Target, a bacterial DUF2513 domain-containing protein (possibly just one domain of it): MERDFDLIRAIFKEIEAKPAGVAYTNIRAFEDYDPAAVYAHFDLLIDAGFLKGRVVRVMKGISGIHIDELTWAGYEFLHAAADDSLWRKAKETILKPGVSVTFDLLLEWLKAQLRLPLGLP

Starting binder, a 117-residue nanobody: QVQLVESGGGLVQSGDSLRLSCTASGRTFSDYYYGWYRQAPGKRRELVADIEDDGEANYADSVKGRFTISRDNTKDTVYLQMNSLKPEDTAVYYCNAVRLFEFEQYWGKGTQVTVSS

Here is the predicted structure of the unmutated complex.
């Protein structure tokens, strides 16, 4: 399954917006996406250490989720990716079709873009 | 609430067959996916087969061709036919029920299957 970075960004925004102390279990906010892809992206983000949570598995994939919160790394990504102009720049450069980028490289690129206007090294 | 009761486990020899049963009670049987998991001592619980609400069966590679899962919605029962059993199939076998898009899972107490060489 190919990673959809717009979906990943939307997931982080949705989890950040949830009420404190309430688990996120319903993917209704992502009805424009294939449910299997949404669940797979949640699982990817848990495995990568950006979400605290668990999934319910069946043989063909994932049948449900229980997401508690973003991890520290998840908040760093969301903060870096929150600017729509910067996100559009990322899609036009590092996230171009045919360019293979790791999630860690994307996060480092976003952080570096945030530093440039501030004159930070 | 769904309650699950497994039966049919036992001690058998390599090459033998066993049939496990899992009877569900509580909620509507037909809305759920049912799975058989197994757990050997010191190992993680692994999904070996499941059957979808429409009857589609799926299998782990380690049991394909040897195990068959089926369901009888009139008896609220799921079966696991285990043929050509091997010592590595020795485990506690658990019945599991999930409904698609729901977080909640239900588990039986398990039934021991022991395959001697």
């Amino acid at each position: 399954m190919e990673r959809d970075f717009d979906l990943i960004r939307a997931i982080f925004k949705e989890i950040e917006a949830k009420p404190a102390g309430v688990a996120y279990t319903n993917i209704r906010a992502f009805e424009d996406y294939d449910p299997a892809a949404v669940y797979a992206h949640f699982d990817l983000l848990i495995d990568a250490g950006f979400l605290k949570g668990r999934v319910v598995r069946v043989m063909k994939g994932i049948s449900g989720i229980h997401i508690d919160e973003l991890t520290w790394a998840g908040y760093e990504f969301l903060h870096a990716a929150a600017d729509d102009s910067l996100w559009r720049k990322a899609k036009e450069t590092i996230l171009k079709p045919g360019v293979s980028v790791t999630f860690d490289l994307l996060l480092e690129w976003l952080k570096a873009q945030l530093r440039l206007p501030l004159g930070l090294p | 609430q769904v309650q699950l009761v497994e039966s049919g486990g036992g001690l058998v020899q390599s090459g033998d067959s066993l049939r496990l049963s899992c009877t569900a009670s509580g909620r509507t049987f037909s809305d759920y996916y049912y799975g058989w998991y197994r757990q050997a001592p010191g190992k993680r619980r692994e999904l070996v087969a499941d059957i979808e609400d429409d009857g589609e069966a799926n299998y782990a590679d380690s049991v394909k061709g040897r195990f068959t899962i089926s369901r009888d919605n009139t008896k609220d029962t799921v079966y696991l036919q285990m043929n050509s059993l091997k010592p590595e199939d020795t485990a506690v076998y658990y019945c599991n029920a999930v409904r698609l898009f729901e977080f909640e899972q239900y588990w039986g107490k398990g039934t021991q299957v022991t395959v001697s060489s």

The site centres on target residues 54 to 66, two stretches of strand joined by a loop bearing Val58, Met59 and Lys60. The binder's CDR2, CDR1 Tyr33 and framework Leu47 meet that loop. Its CDR3 lies against the strands and reaches the target's helical Tyr39. Numbering runs sequentially along each chain rather than following an antibody scheme, and edited residues are always the binder's.

All structures and binding effects here are computed, and none has been checked by experiment.

## Mutant 1: positions 58, 98 and 103

The edits are p.Asn58Phe in CDR2, with p.Val98Ile and p.Phe103Gln in CDR3. Asn58 rests against target Met59 and Lys60, Val98 against target Val56, and Phe103 against target Arg54 and His66.

The modelled interface deteriorates, so the starting sequence remains the working design. The mutant has no reliable bound arrangement to inspect. Added bulk or the lost ring could be responsible, but the edits cannot be separated.

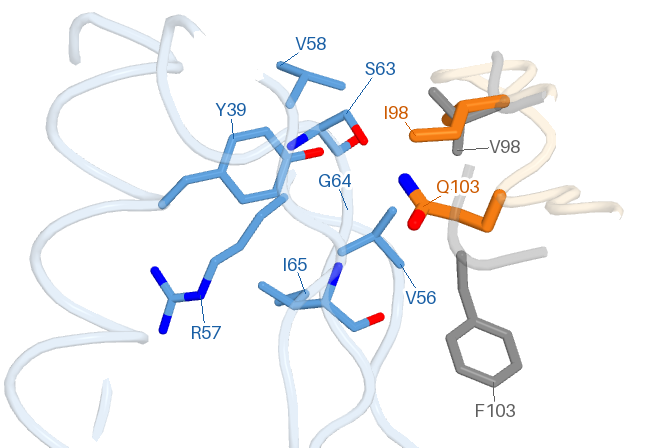
p.Phe103Gln and p.Val98Ile overlaid on the earlier pose near target Tyr39, Val56 and Ile65, with old side chains gray, new ones orange and target residues blue. These views use one predicted model apiece and draw its polar contacts as dashes; the description keeps to bonds found in a majority of the models.

## Mutant 2: positions 50, 98 and 101

Here p.Asp50Ser joins p.Val98Thr and p.Phe101Ser. Asp50, in CDR2, lies against target Met59 and hydrogen-bonds to its backbone. Val98 touches target Val56, while Phe101 leans on target Tyr39 and shares a main-chain hydrogen bond with target Ser63.

Together they make the modelled interface deteriorate, and all are dropped. Placement becomes uncertain, plausibly because small hydroxyl side chains offer less packing surface, especially for nonpolar partners.

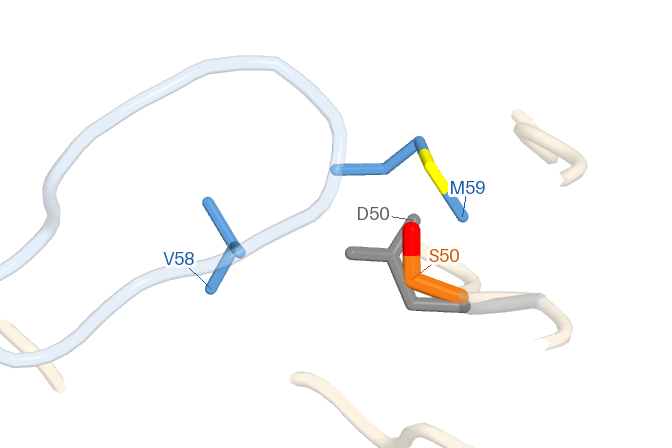
p.Asp50Ser overlaid on the earlier pose beside target Val58 and Met59.

## Mutant 3: position 50

A single edit, p.Asp50Ile, replaces the carboxylate that engages the backbone of target Met59.

The modelled interface deteriorates and Asp50 stays. No trustworthy pose emerges. Isoleucine might seem a good neighbour for methionine, but its side chain cannot accept a hydrogen bond, which probably matters more here.

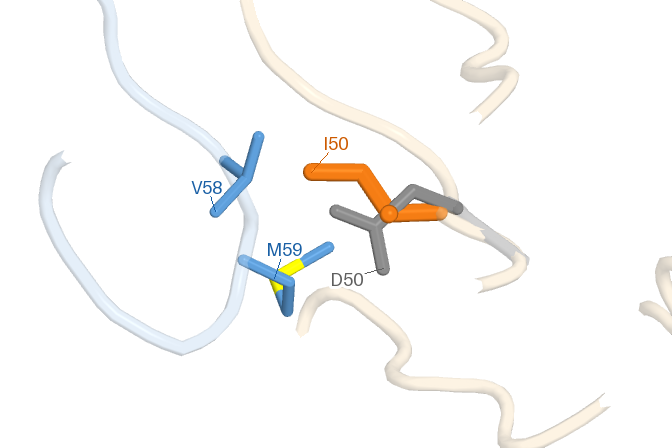
p.Asp50Ile overlaid on the earlier pose next to target Val58 and Met59.

## Mutant 4: position 56

With p.Glu56Gln, CDR2 gives up a charge that forms a salt bridge with target Lys60.

The modelled interface is essentially unchanged, and the working design keeps Glu56. Glutamine only grazes the lysine, so this bridge seems to contribute little, perhaps because binder Glu52 also pairs with target Lys60.

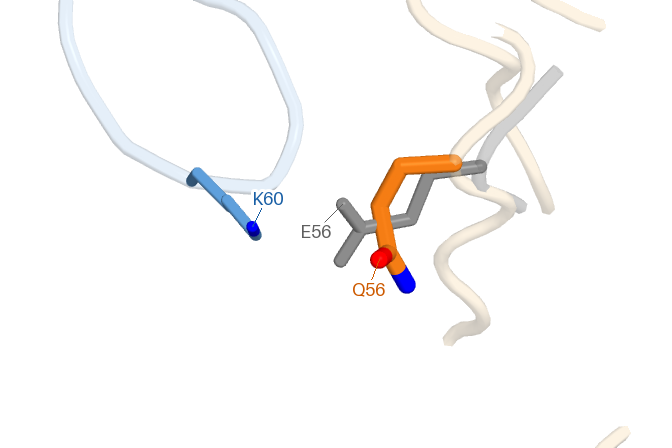
p.Glu56Gln beside target Lys60.

## Mutant 5: position 100

The edit p.Leu100Gly removes a CDR3 side chain that sits against target Ser63.

This time the modelled interface deteriorates, and leucine is retained. The binder no longer docks convincingly. Glycine takes away packing surface and loosens the backbone, and either could explain the loss.

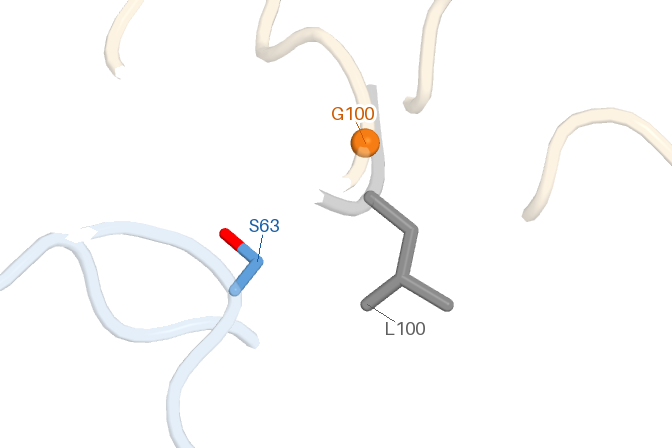
p.Leu100Gly near target Ser63.

## Mutant 6: position 98

In p.Val98Glu, an acid replaces the binder valine touching target Val56.

The modelled interface deteriorates, leaving Val98 in place. There is no dependable pose to read, but pressing a charge against a hydrophobic side chain would cost hydration with little in return.

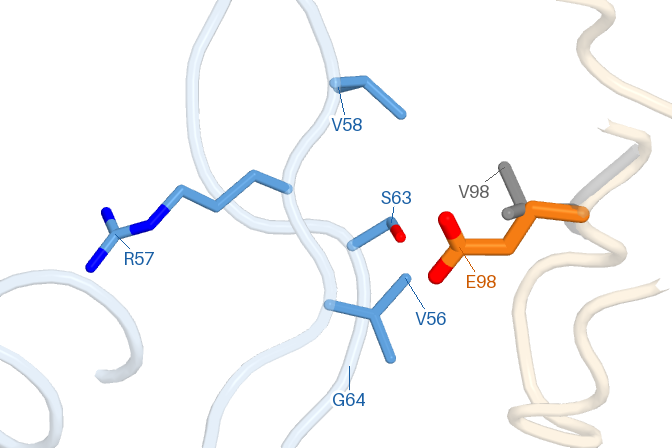
p.Val98Glu overlaid on the earlier pose among target Val56, Arg57, Val58, Ser63 and Gly64.

## Mutant 7: position 103

The edit p.Phe103Tyr adds a hydroxyl to the ring lying against target Arg54 and His66.

The modelled interface holds about steady, so the edit is not adopted. Tyrosine keeps the contact with target His66 but no longer packs against Arg54. The hydroxyl appears tolerated without adding anything useful.

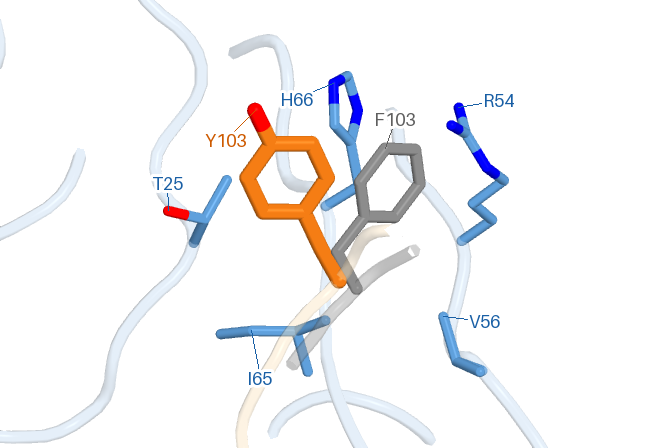
p.Phe103Tyr with target Thr25, Arg54, Val56, Ile65 and His66.

## Mutant 8: position 58

Next, p.Asn58Glu lengthens and charges the residue resting on target Met59 and Lys60.

The modelled interface deteriorates, and Asn58 is kept. The docking is too uncertain to show why. Despite the nearby target lysine, glutamate may be too long, or unwelcome on a binder face already carrying Asp50, Glu52 and Glu56.

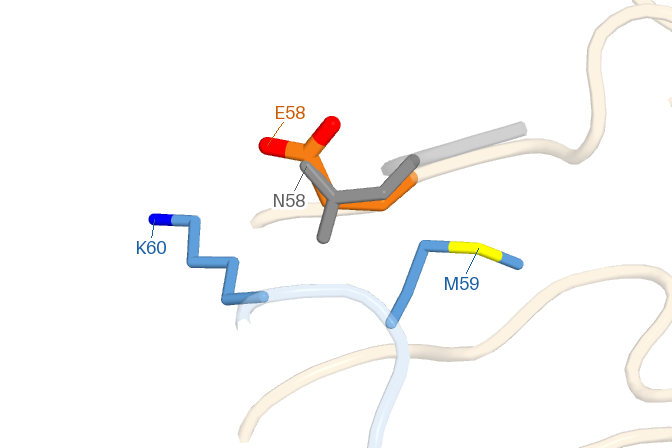
p.Asn58Glu beside target Met59 and Lys60.

## Mutant 9: positions 50, 101 and 102

This mutant combines p.Asp50Gly, p.Phe101Tyr and p.Glu102Tyr. Asp50 bonds to the target's Met59 backbone, and Phe101 engages target Tyr39 and Ser63. Glu102 only brushes target Val56, Ser63 and Gly64.

Again the modelled interface deteriorates, and nothing carries forward. No clear binding mode remains. Losing Asp50 is a reasonable suspect given mutant 3, which leaves the two tyrosines unjudged.

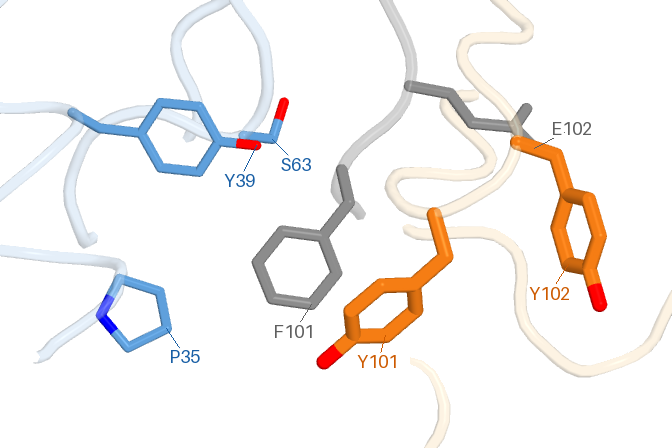
p.Phe101Tyr and p.Glu102Tyr overlaid on the earlier pose near target Pro35, Tyr39 and Ser63.

## Mutant 10: position 100

The edit p.Leu100Tyr puts an aromatic ring where leucine contacts target Ser63.

The modelled interface improves, and this becomes the working design. Tyr100 keeps the contact with target Ser63, adds packing against Tyr39 and hydrogen-bonds to the backbone of Ile62. Binder Phe101 now also reaches target Ile27, and binder Phe103 reaches target Ile65. The larger side chain probably bridges the target's strand and helix, seating CDR3 more closely.

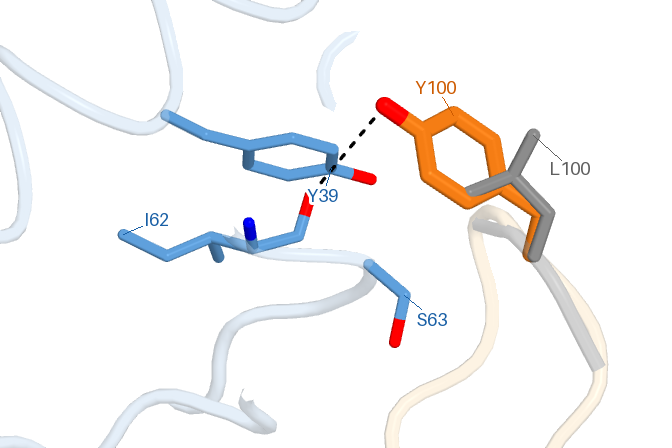
p.Leu100Tyr with target Tyr39, Ile62 and Ser63.

## Mutant 11: position 57

The CDR2 edit p.Ala57Thr changes a residue with no persistent target contact.

Little changes in the modelled interface, and Ala57 stays. Threonine finds no lasting partner either, as fits a position outside the contact surface.

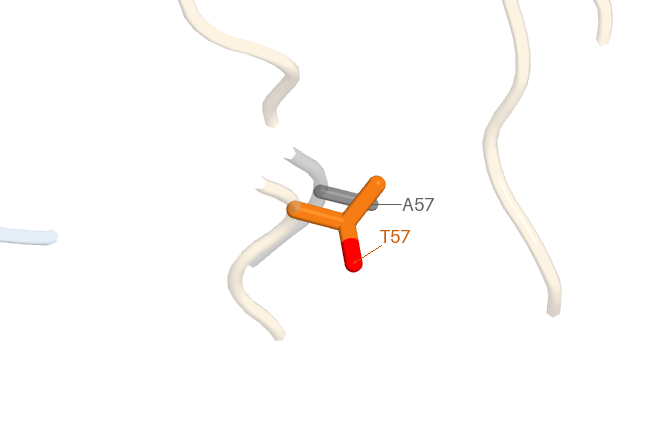
p.Ala57Thr, with no target residue near enough to draw.

## Mutant 12: position 100

With p.Tyr100Thr, a short, branched hydroxyl side chain replaces the residue contacting target Tyr39, Ile62 and Ser63.

The modelled interface deteriorates sharply, so Tyr100 is kept. The pose becomes unreliable. Taken with glycine and leucine, this suggests that position 100 needs reach and packing area, which a hydroxyl alone cannot supply.

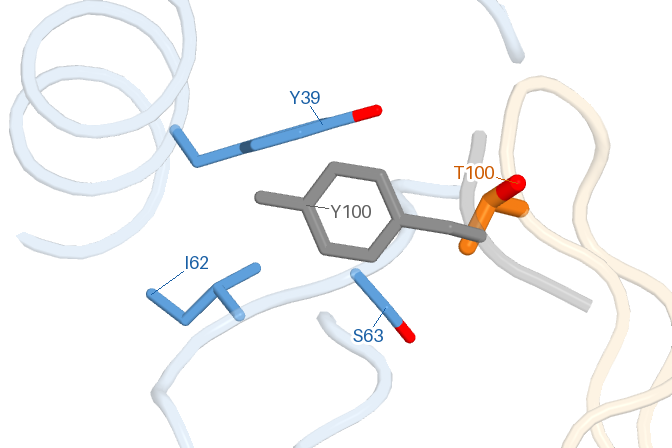
p.Tyr100Thr near target Tyr39, Ile62 and Ser63.

## Mutant 13: positions 56, 98 and 103

The edits are p.Glu56Ser, p.Val98Ile and p.Phe103Trp. Glu56 pairs with target Lys60, and Val98 touches target Val56. In the working design, Phe103 contacts target Arg54, Val56, Ile65 and His66.

A large deterioration of the modelled interface follows, and the set is discarded. No credible pose survives. Two enlarged side chains may crowd target Val56, although isoleucine at 98, also present in mutant 1, has not been tested alone.

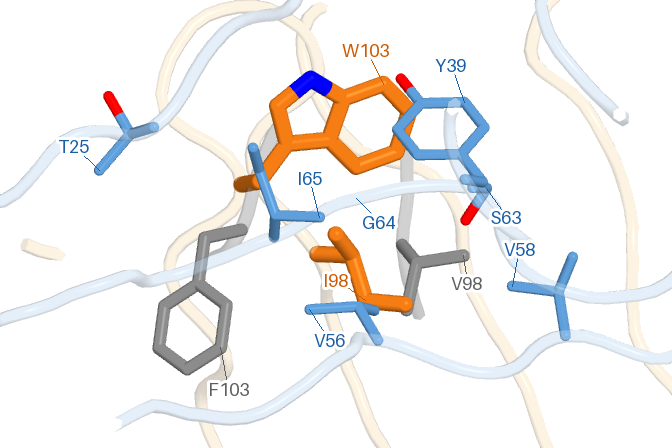
p.Phe103Trp and p.Val98Ile near target Thr25, Tyr39, Val56 and Ile65.

## Mutant 14: position 101

The edit p.Phe101His swaps in a smaller, polar ring. Phe101 currently lies against target Ile27, Pro35 and Tyr39, with its main chain bonded to target Ser63.

Here the modelled interface improves, and His101 joins Tyr100 in the working design. Histidine gives up target Pro35, keeps the other contacts and adds a hydrogen bond to target Tyr39. Binder Glu56 also gains packing against target Lys60. The likely advantage is a ring that can both pack and hydrogen-bond.

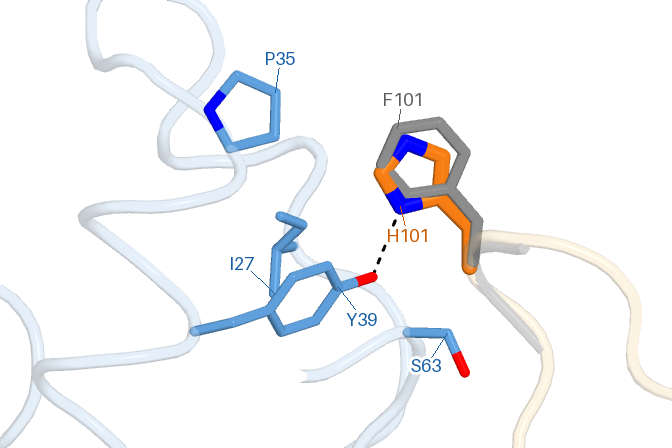
p.Phe101His with target Ile27, Pro35, Tyr39 and Ser63.

## Mutant 15: positions 101, 102 and 103

Three neighbours change through p.His101Ser, p.Glu102Ser and p.Phe103Glu. His101 engages target Ile27, Tyr39 and Ser63, while Glu102 merely skims the strands. Phe103 covers target Arg54, Val56, Ile65 and His66.

The modelled interface deteriorates severely, and the working design stands. The binder's position is no longer well defined. Removing both rings probably sacrifices too much packing, though no single edit can be blamed.

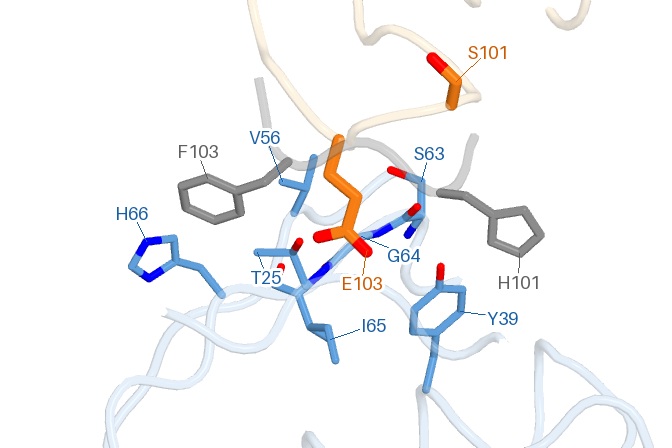
p.Phe103Glu and p.His101Ser overlaid on the earlier pose near target Tyr39, Val56, Ile65 and His66.

## Mutant 16: positions 59, 99 and 103

This mutant carries p.Tyr59Asp in CDR2, with p.Arg99Lys and p.Phe103Pro in CDR3. Tyr59 makes only glancing contact with target Met59, as does Arg99 with target Ser63. Phe103 lies against target Arg54, Val56, Ile65 and His66.

The modelled interface improves, and all three edits are kept. Asp59 and Lys99 remain marginal contacts. Pro103 trades the ring's packing for contact with target Thr25 and a backbone hydrogen bond to target Arg54. Proline may hold CDR3 in a helpful shape, but the gain belongs to the three edits together.

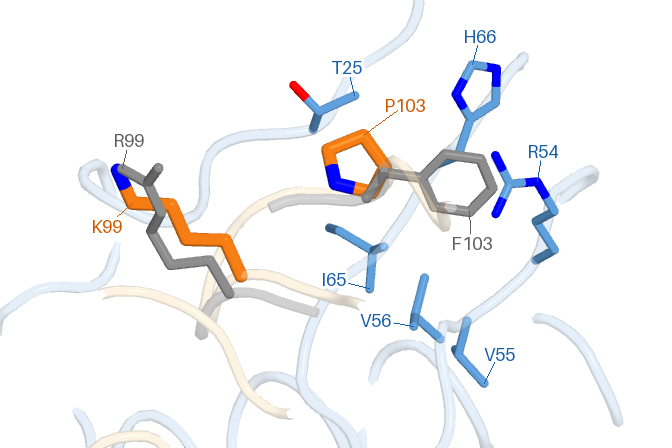
p.Phe103Pro and p.Arg99Lys near target Thr25, Arg54, Val56, Ile65 and His66.

## What this target wants from a binder

The best design overall is mutant 16: QVQLVESGGGLVQSGDSLRLSCTASGRTFSDYYYGWYRQAPGKRRELVADIEDDGEANDADSVKGRFTISRDNTKDTVYLQMNSLKPEDTAVYYCNAVKYHEPEQYWGKGTQVTVSS

It carries p.Tyr59Asp, p.Arg99Lys, p.Leu100Tyr, p.Phe101His and p.Phe103Pro. Its modelled interface is much improved over the start and is predicted with confidence.

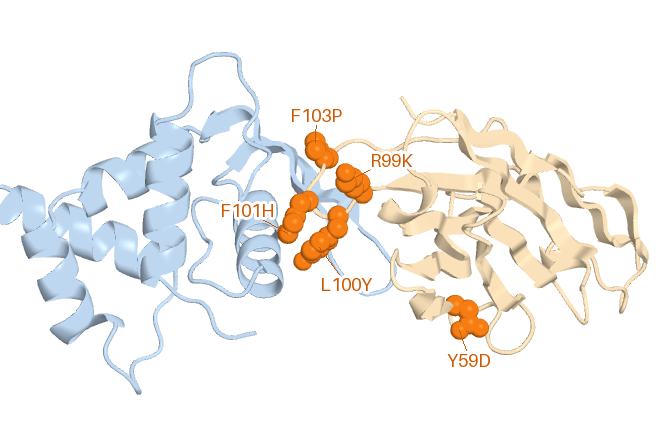
The final complex, with the target pale blue, the binder pale orange and side chains that differ from the start as orange spheres.

The predictions favor two CDR3 rings against target Tyr39: a large tyrosine at binder position 100 and a hydrogen-bonding histidine at 101, whose backbone pairs with target Ser63. Tyr100's bond to target Ile62 is not evident in the final model, so its packing looks like the more durable feature. Position 98 suits a compact hydrophobic residue facing target Val56, which binder Gln105 also touches. Position 103 need not be aromatic, since proline does well alongside Asp59 and Lys99.

At the target's loop, the models favor keeping binder Asp50 for the Met59 backbone and a small, neutral Asn58 against Met59 and Lys60. Binder Tyr33 and Leu47, never varied, cover target Val58. The charge at binder position 56 appears dispensable, and position 57 accepts alanine or threonine.

The predictions argue against small residues at 100, a hydrophobic replacement for Asp50, and glutamate at 58 or 98. Serine at 101 and extra bulk at 98 also deserve caution, though they appear only in combination with other edits.